The surface this binder covers is a short stretch of strand and several loops, where aromatic side chains lie among polar and charged ones. It belongs to a cupin type-1 domain-containing protein from leotiomyceta, and the sequence may represent just one domain.

Target: MVDVKKYRLPPTALVPNSPKPLLYYPAFFKEPDCTPSNVYDVLNSNGWQVRWLTRYGPNQQSHYHSAVHECMVVLSGSAKILFGVADLGGEDSGQEEGGVLLEANAGDVFILPAGLAHKTHDATPPAEVLRLSPGDGHNVSDEEMQAAMGNAQLSGFTMLGAYPRDGSDWDFSVGGDSKGKYDQVWSVPNPENDPVLGKSEGGICGHWH

Starting minibinder, 64 residues: MAEKLFKKMLKKLKKYGKGVDKESYEKIEELIKQYAENPEDDKIRQKLLKHLNMNGLLYLDFFK

Here is the predicted structure of the unmutated complex.
Amino acid sequence: MVDVKKYRLPPTALVPNSPKPLLYYPAFFKEPDCTPSNVYDVLNSNGWQVRWLTRYGPNQQSHYHSAVHECMVVLSGSAKILFGVADLGGEDSGQEEGGVLLEANAGDVFILPAGLAHKTHDATPPAEVLRLSPGDGHNVSDEEMQAAMGNAQLSGFTMLGAYPRDGSDWDFSVGGDSKGKYDQVWSVPNPENDPVLGKSEGGICGHWH
Amino acid sequence: MAEKLFKKMLKKLKKYGKGVDKESYEKIEELIKQYAENPEDDKIRQKLLKHLNMNGLLYLDFFK
């Protein structure tokens, strides 16, 4: 039985978040199956296209994707991820109050509806950022991305990110960017399948209305 | 072209982007040029922000 945790993150002054819950599947991928290639294959089989594989550095900022839903899978290391709030601008200005702070460990799956802000903290082991996937994530063939998954050597806190193949192109927003447009963000259609649970009512199909 | 904005942002890229692979570095340079030429274009701004984020450079002083 898959452990599915749900978190509802209300809109804030700066980020839309979503009436659809953040879905968190702790330790879904277990050794020896928590590999870039296997995770790629599972997500791809459910119609989710992997666009990046990245080891995280120390300097992270809150952001969201206004036009597309996202799946993130932790492949190595650990971190904290703060969901649902924007940075308040400038260095040391902090972030909006609220949000949900989750521990992220290898094997974890996070499914973010369009609009849901997120920021990685305390990536462990400490490392400089390293992109393990080719190109800019937009003009990379499936064959080329799959080869990068097979060639990757994991270190630090490393995740991959994927988006529904049938959805809009991968976009990028920071706090304030969707002012007056929250209802448009909330109207992004659900994907046909959950990235790991497919059509099961235990995933997107049962929890995103 | 806003030469001052372009040179300022490029200087930051040179200072902070030493660990960025060649292809990504060149893409960020191109986006900085496009942004400096048309800072009102929200699509260009969002692409620049995306590439800065992908390379661990989004911590915000690029635009000051």

The binder's third helix lies against target Trp170 and Phe172, and the loop after it reaches the strand at target Asn59 and Gln61. All structures and outcomes here are computed, with binding predicted from how a model scores the interface. Each mutant is made from, and compared with, the best binder so far, called the template.

## Methionine at 58

Binder Leu58 rests on target Gln61 and Phe172, so what does Leu58→Met do? The mutant is far inferior by the score, and the model cannot place it reliably. Leucine's branched shape may matter in this setting.

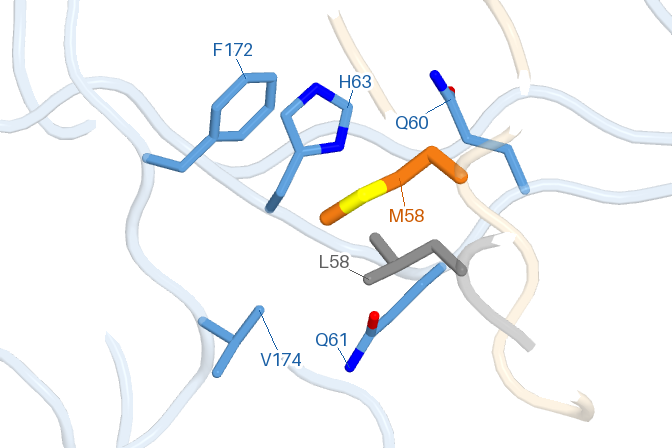
Leu58→Met near target Gln61 and Phe172, with the old side chain gray, the new one orange and target residues blue. Only one of the repeated predictions is pictured each time, with dashes for its possible hydrogen bonds; the text follows the consensus of the predictions, so the two can differ.

## Asparagine at 51

Can His51→Asn replace a ring that lies against target Asp136? By the score, the result is greatly inferior. No dependable pose emerges, perhaps because the smaller amide offers the aspartate less surface.

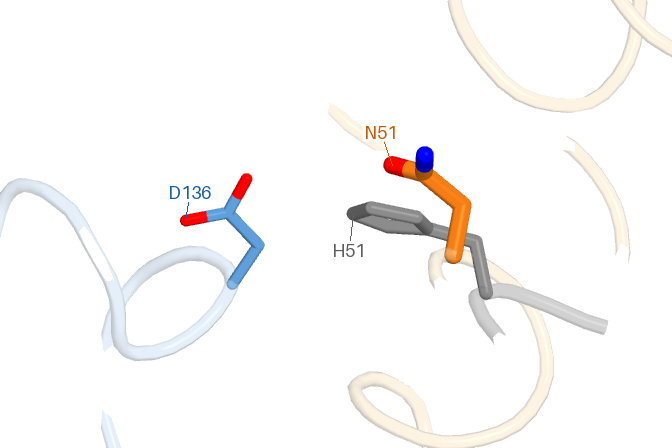
His51→Asn beside target Asp136.

## Positions 45 and 54

Binder Arg45 forms a salt bridge with target Asp177, while Met54 touches target Arg131, Asp136 and Trp170. What follows from Arg45→Gln with Met54→Glu? The pair is far inferior by the score, and its placement is uncertain. Losing the bridge or bringing an acid near target Asp136 could each be responsible.

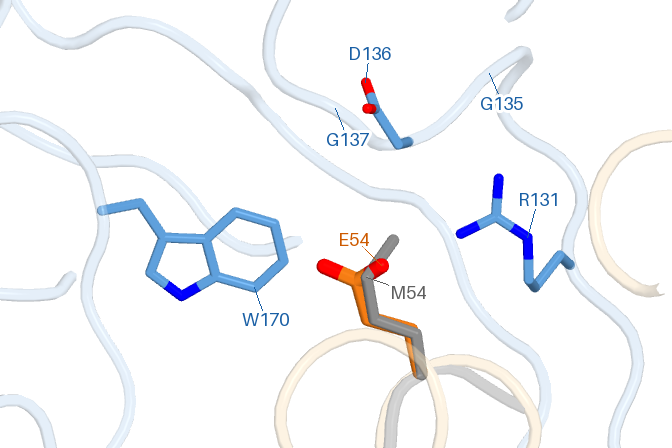
Met54→Glu, laid onto the earlier pose, near target Arg131, Asp136 and Trp170.

## Positions 46 and 54

What about Gln46→Tyr with Met54→Gln, replacing side chains that lean on target Phe172 and Trp170, respectively? The score marks this mutant as much inferior. Without a trustworthy pose, tyrosine's bulk and glutamine's polarity both remain possible causes.

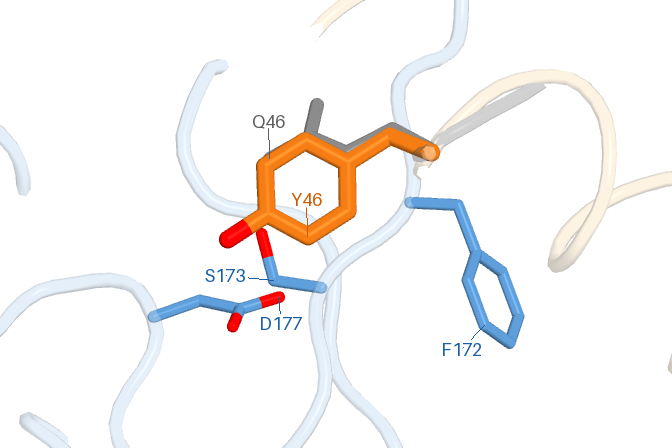
Gln46→Tyr, laid onto the earlier pose, near target Phe172, Ser173 and Asp177.

## Positions 54 and 58

How do Met54→Arg and Leu58→Phe fare, given that the old residues meet target Trp170 and Phe172? They prove far inferior by the score, with no reliable arrangement of the complex. Arginine might repel target Arg131, or phenylalanine might crowd the strand.

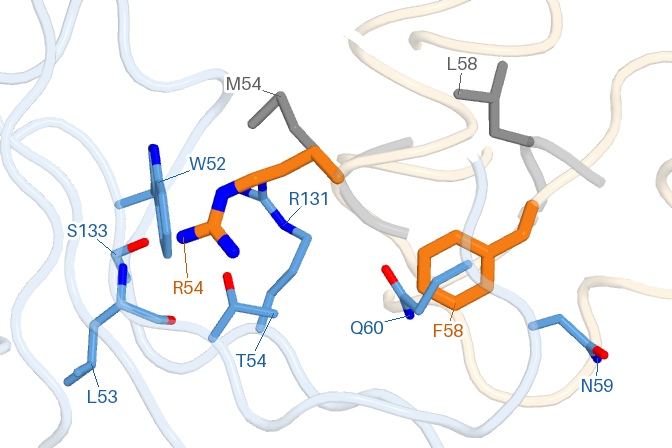
Met54→Arg and Leu58→Phe, laid onto the earlier pose, near target Trp52, Asn59, Gln60 and Arg131.

## Positions 23 and 58

Binder Glu23 has no lasting target contact, whereas Leu58 touches target Gln61 and Phe172. What comes of Glu23→Asp with Leu58→Glu? The mutant is markedly inferior by the score and finds no convincing pose. A charge beside the phenyl ring seems the likelier cause, though neither mutation is tested alone.

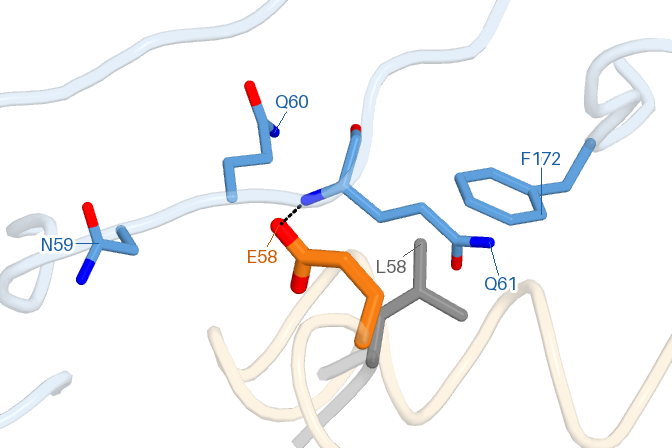
Leu58→Glu near target Asn59, Gln61 and Phe172.

## Methionine at 60

Does Leu60→Met matter, when this loop leucine makes no steady contact with the target? The mutant is far superior by the score and becomes the template. Met60 lies against target Gln61, Asp87 and Gly89, and its backbone hydrogen-bonds to that glutamine.

Elsewhere, binder Gln46 and Asn53 gain hydrogen bonds to target Asp177 and Gln60, respectively, and binder Leu58 trades target Phe172 for Asn59. The longer, flexible side chain probably reaches a surface that leucine misses, settling the loop along the strand.

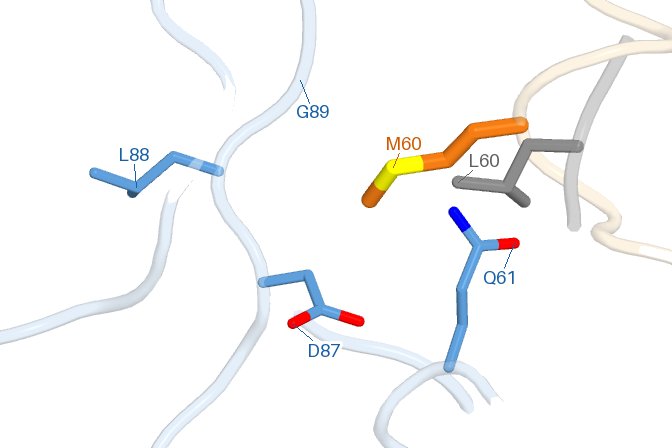
Leu60→Met with target Gln61, Asp87, Leu88 and Gly89.

## Lysine at 55

Binder Asn55 only grazes target Val129 and Arg131, so what does Asn55→Lys bring? By the score it is far inferior to the new template. The model finds no secure placement, possibly because lysine puts a positive charge near the target arginine.

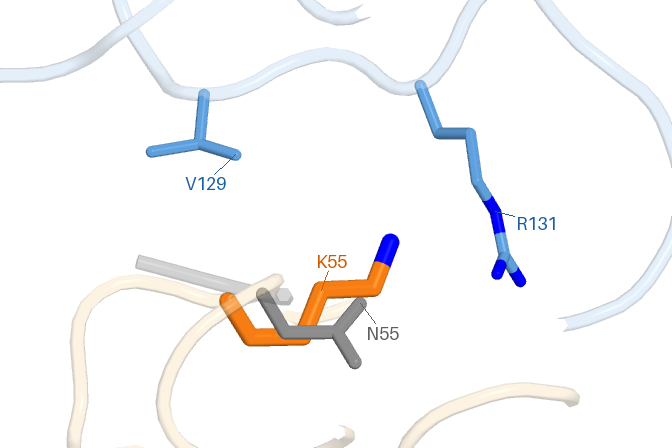
Asn55→Lys near target Val129 and Arg131.

## Arginine at 55

And Asn55→Arg, at the same lightly touching position? This mutant is also much inferior by the score. Arg55 reaches target Val129, but binder Gln46, Leu49 and His51 lose contacts with target Asp177, Val174 and Asp136, respectively. A long cation here appears to disturb the seating of the helix.

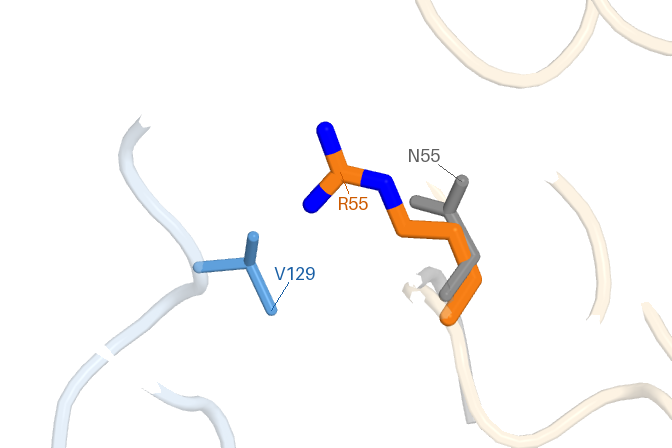
Asn55→Arg beside target Val129, with the old binder laid onto the new pose.

## Positions 50 and 58

Binder Lys50 lies across target Trp170 and Phe172, hydrogen-bonding to target His138 and the tryptophan's backbone. Binder Leu58 now runs along target Asn59, Gln60 and Gln61. What do Lys50→Leu and Leu58→Met do together?

The pair is superior by the score, and both mutations join the template. Leu50 keeps the aromatic contacts without the hydrogen bonds, and Met58 keeps the strand contacts. Binder Gln46 switches its hydrogen bonding from target Asp177 to Ser173 and the Phe172 backbone, while binder His51 gains a hydrogen bond to target Asp136.

Leucine plausibly suits the rings because it buries no charge, but neither mutation can take sole credit. Leu58→Met fares badly in the starting binder, so its effect seems to depend on the surrounding sequence.

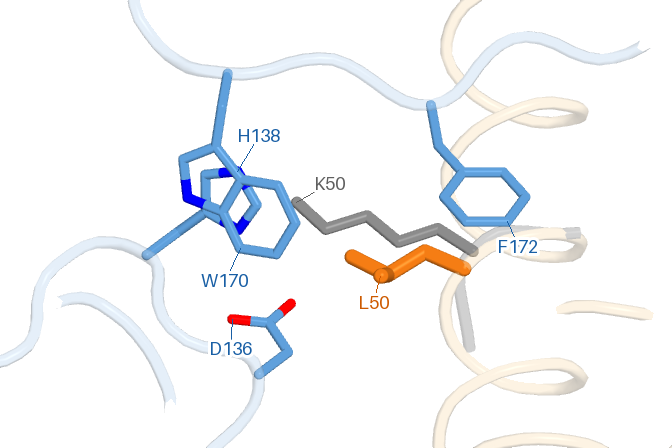
Lys50→Leu with target His138, Trp170 and Phe172.

## Positions 58 and 60

Binder Met58 lines the strand, and Met60 touches target Gln61 and Asp87 through Gly89. What happens with Met58→Gln and Met60→Tyr? The score rates this mutant inferior. Gln58 hydrogen-bonds to the backbone of target Gln61, but Tyr60 leaves that residue and extends toward target Gly90 and Glu91. Binder Tyr59 also loses its bond to target Ser62, suggesting a loop less well fitted to the strand.

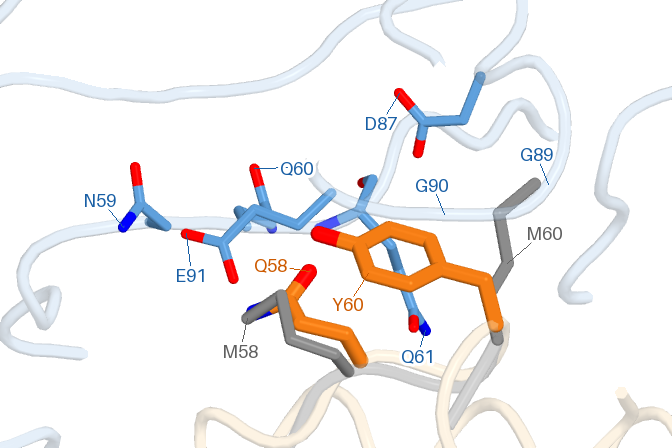
Met58→Gln and Met60→Tyr with target Gln60, Gln61, Asp87 and Glu91.

## Serine at 58

How does Met58→Ser compare, shortening the side chain that covers target Asn59 through Gln61? It is inferior by the score. Serine merely brushes target Gln61, and despite new contacts nearby, binder Ser24, Asn53 and Met60 lose hydrogen bonds. Methionine's packing may help hold its neighbours in position.

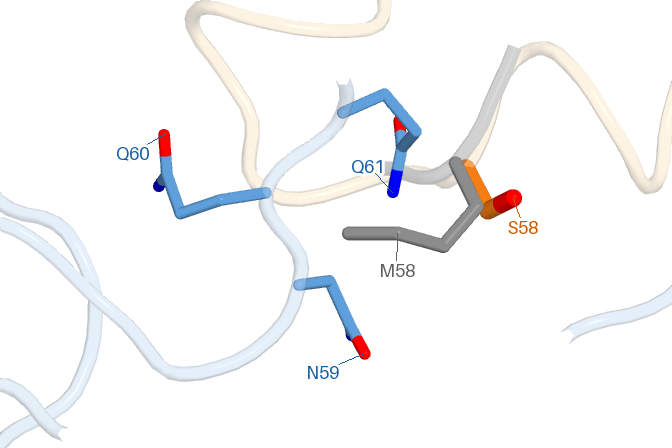
Met58→Ser with target Asn59, Gln60 and Gln61.

## Positions 50 and 60

Binder Leu50 sits on target Trp170 and Phe172, and Met60 spans target Gln61 and the Asp87 loop. Where do Leu50→Phe and Met60→Gly lead? The result is far inferior by the score. Phe50 keeps both rings and adds target Asp136, with which binder His51 and Met54 lose interactions, while Gly60 scarcely meets the target. Crowding at 50 and lost packing at 60 are both plausible.

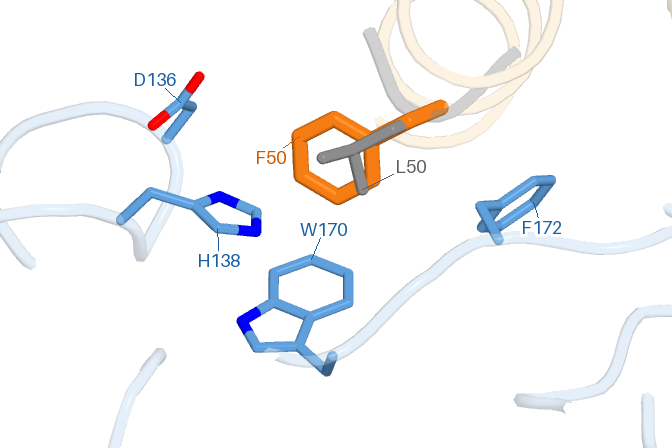
Leu50→Phe with target Asp136, Trp170 and Phe172.

## Histidine at 58

Can Met58→His put a ring where methionine follows target Asn59 through Gln61? By the score, the mutant is greatly inferior. Histidine only skims those residues, and binder Met60 loses both its packing and its backbone bond with target Gln61. A rigid, polar ring probably follows the strand less easily.

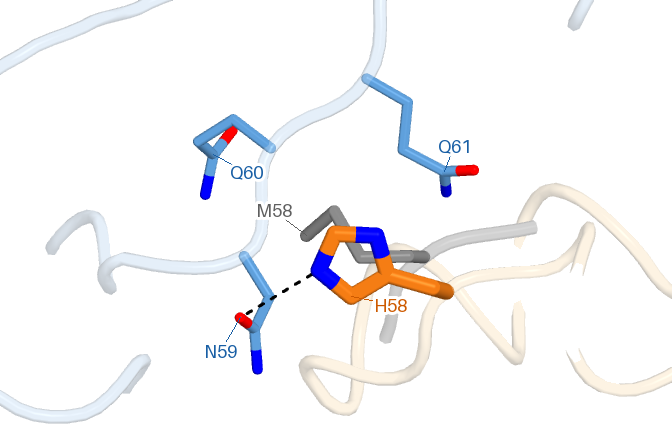
Met58→His with target Asn59, Gln60 and Gln61.

## Threonine at 59

Binder Tyr59 touches target Gln61 and Val174, and hydrogen-bonds to that glutamine and the backbone of target Ser62. What does Tyr59→Thr change? The mutant comes out far inferior by the score. Threonine retains only target Gln61, and binder Met58 and Met60 lose interactions there. A hydroxyl without tyrosine's reach is apparently insufficient.

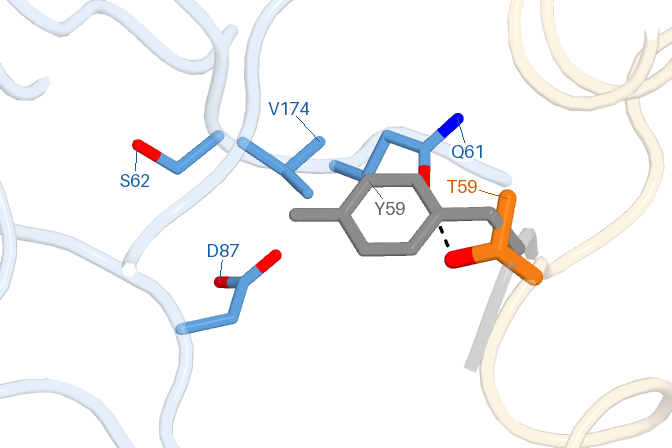
Tyr59→Thr with target Gln61, Ser62 and Val174.

## Positions 46 and 58

Binder Gln46 hydrogen-bonds to target Phe172 and Ser173, while Met58 covers the strand. What if Gln46→Met accompanies Met58→His? The combination is much inferior by the score. Met46 makes contact without those bonds, and although His58 bonds to target Asp87, binder Tyr59 and Met60 lose hydrogen bonds. Histidine alone already does large damage, so the effect of Met46 is unclear.

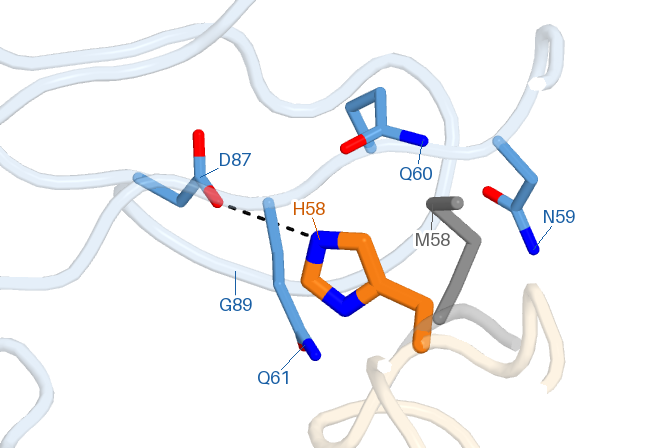
Met58→His with target Gln61, Asp87 and Gly89.

## Positions 45 and 46

What do Arg45→Asn and Gln46→Asp make of the salt bridge to target Asp177 and the bonds to target Phe172 and Ser173? This mutant is inferior by the score. Asn45 has no stable partner, and Asp46 sits close to target Asp171. Lost attraction and added repulsion may both contribute.

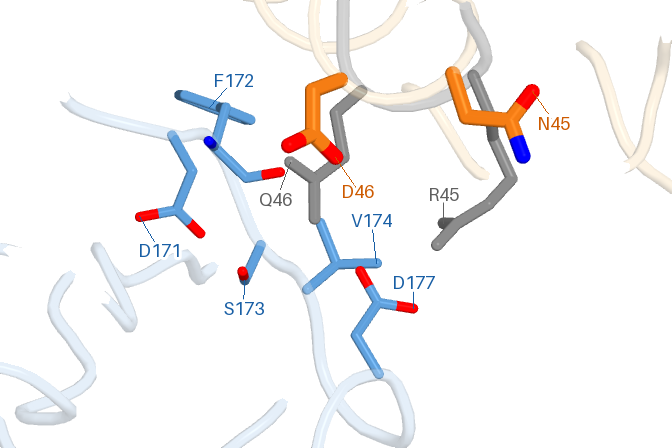
Arg45→Asn and Gln46→Asp with target Asp171, Phe172, Ser173 and Asp177.

## Tyrosine at 51

Binder His51 both touches and hydrogen-bonds to target Asp136, so how does His51→Tyr fare? The two are about level by the score, and the template keeps histidine. Tyrosine makes the same contacts, suggesting that either hydrogen-bonding ring can serve.

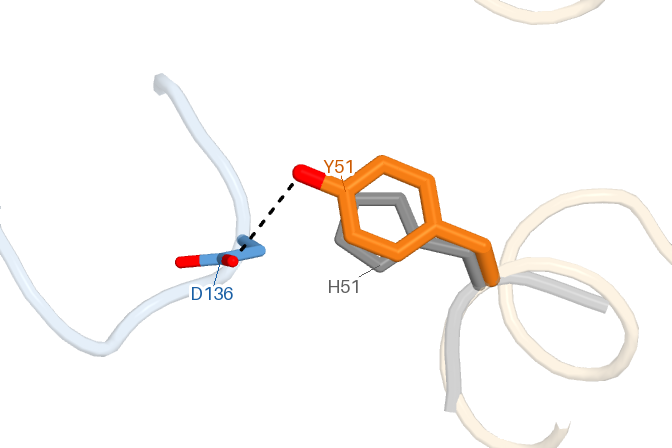
His51→Tyr beside target Asp136.

## What the predictions favor

The best design carries Lys50→Leu, Leu58→Met and Leu60→Met. It is far superior to the start by the score, with a confidently predicted interface.

Final binder: MAEKLFKKMLKKLKKYGKGVDKESYEKIEELIKQYAENPEDDKIRQKLLLHLNMNGLMYMDFFK

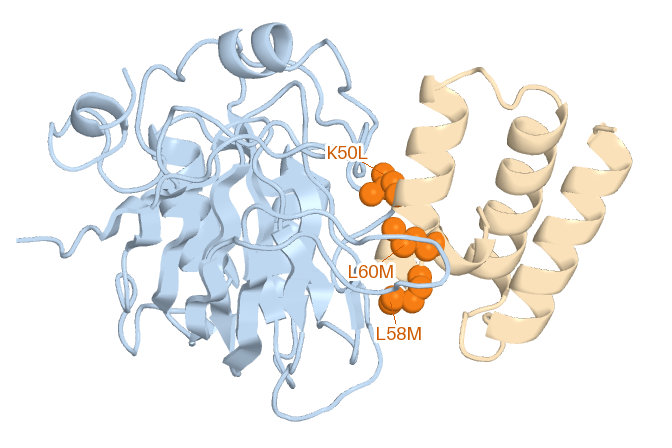
The final complex, with the target pale blue, the binder pale orange and side chains that differ from the start as orange spheres.

On the binder's helix, the predictions favor nonpolar Leu49 and Leu50 over the target's Trp170, Phe172 and Val174, with Met54 beside target Arg131 and Asp136. Polar binder residues surround them: Ser24 meets target Arg131, Arg45 pairs with target Asp177, Gln46 bonds to target Ser173, Asn53 to target Gln60, and histidine or tyrosine at 51 to target Asp136.

In the binder's loop, they favor flexible methionines at 58 and 60 flanking Tyr59, with backbone hydrogen bonds to target Gln61. Met60 has the clearest support, while Met58 is favored only alongside Leu50 and Met60. They disfavor long cations at 55, small or polar residues at 58, and threonine at 59. More tentatively, since these mutations come in pairs, they disfavor polar residues at 54, glycine or tyrosine at 60, an acid at 46, and losing the positive charge at 45.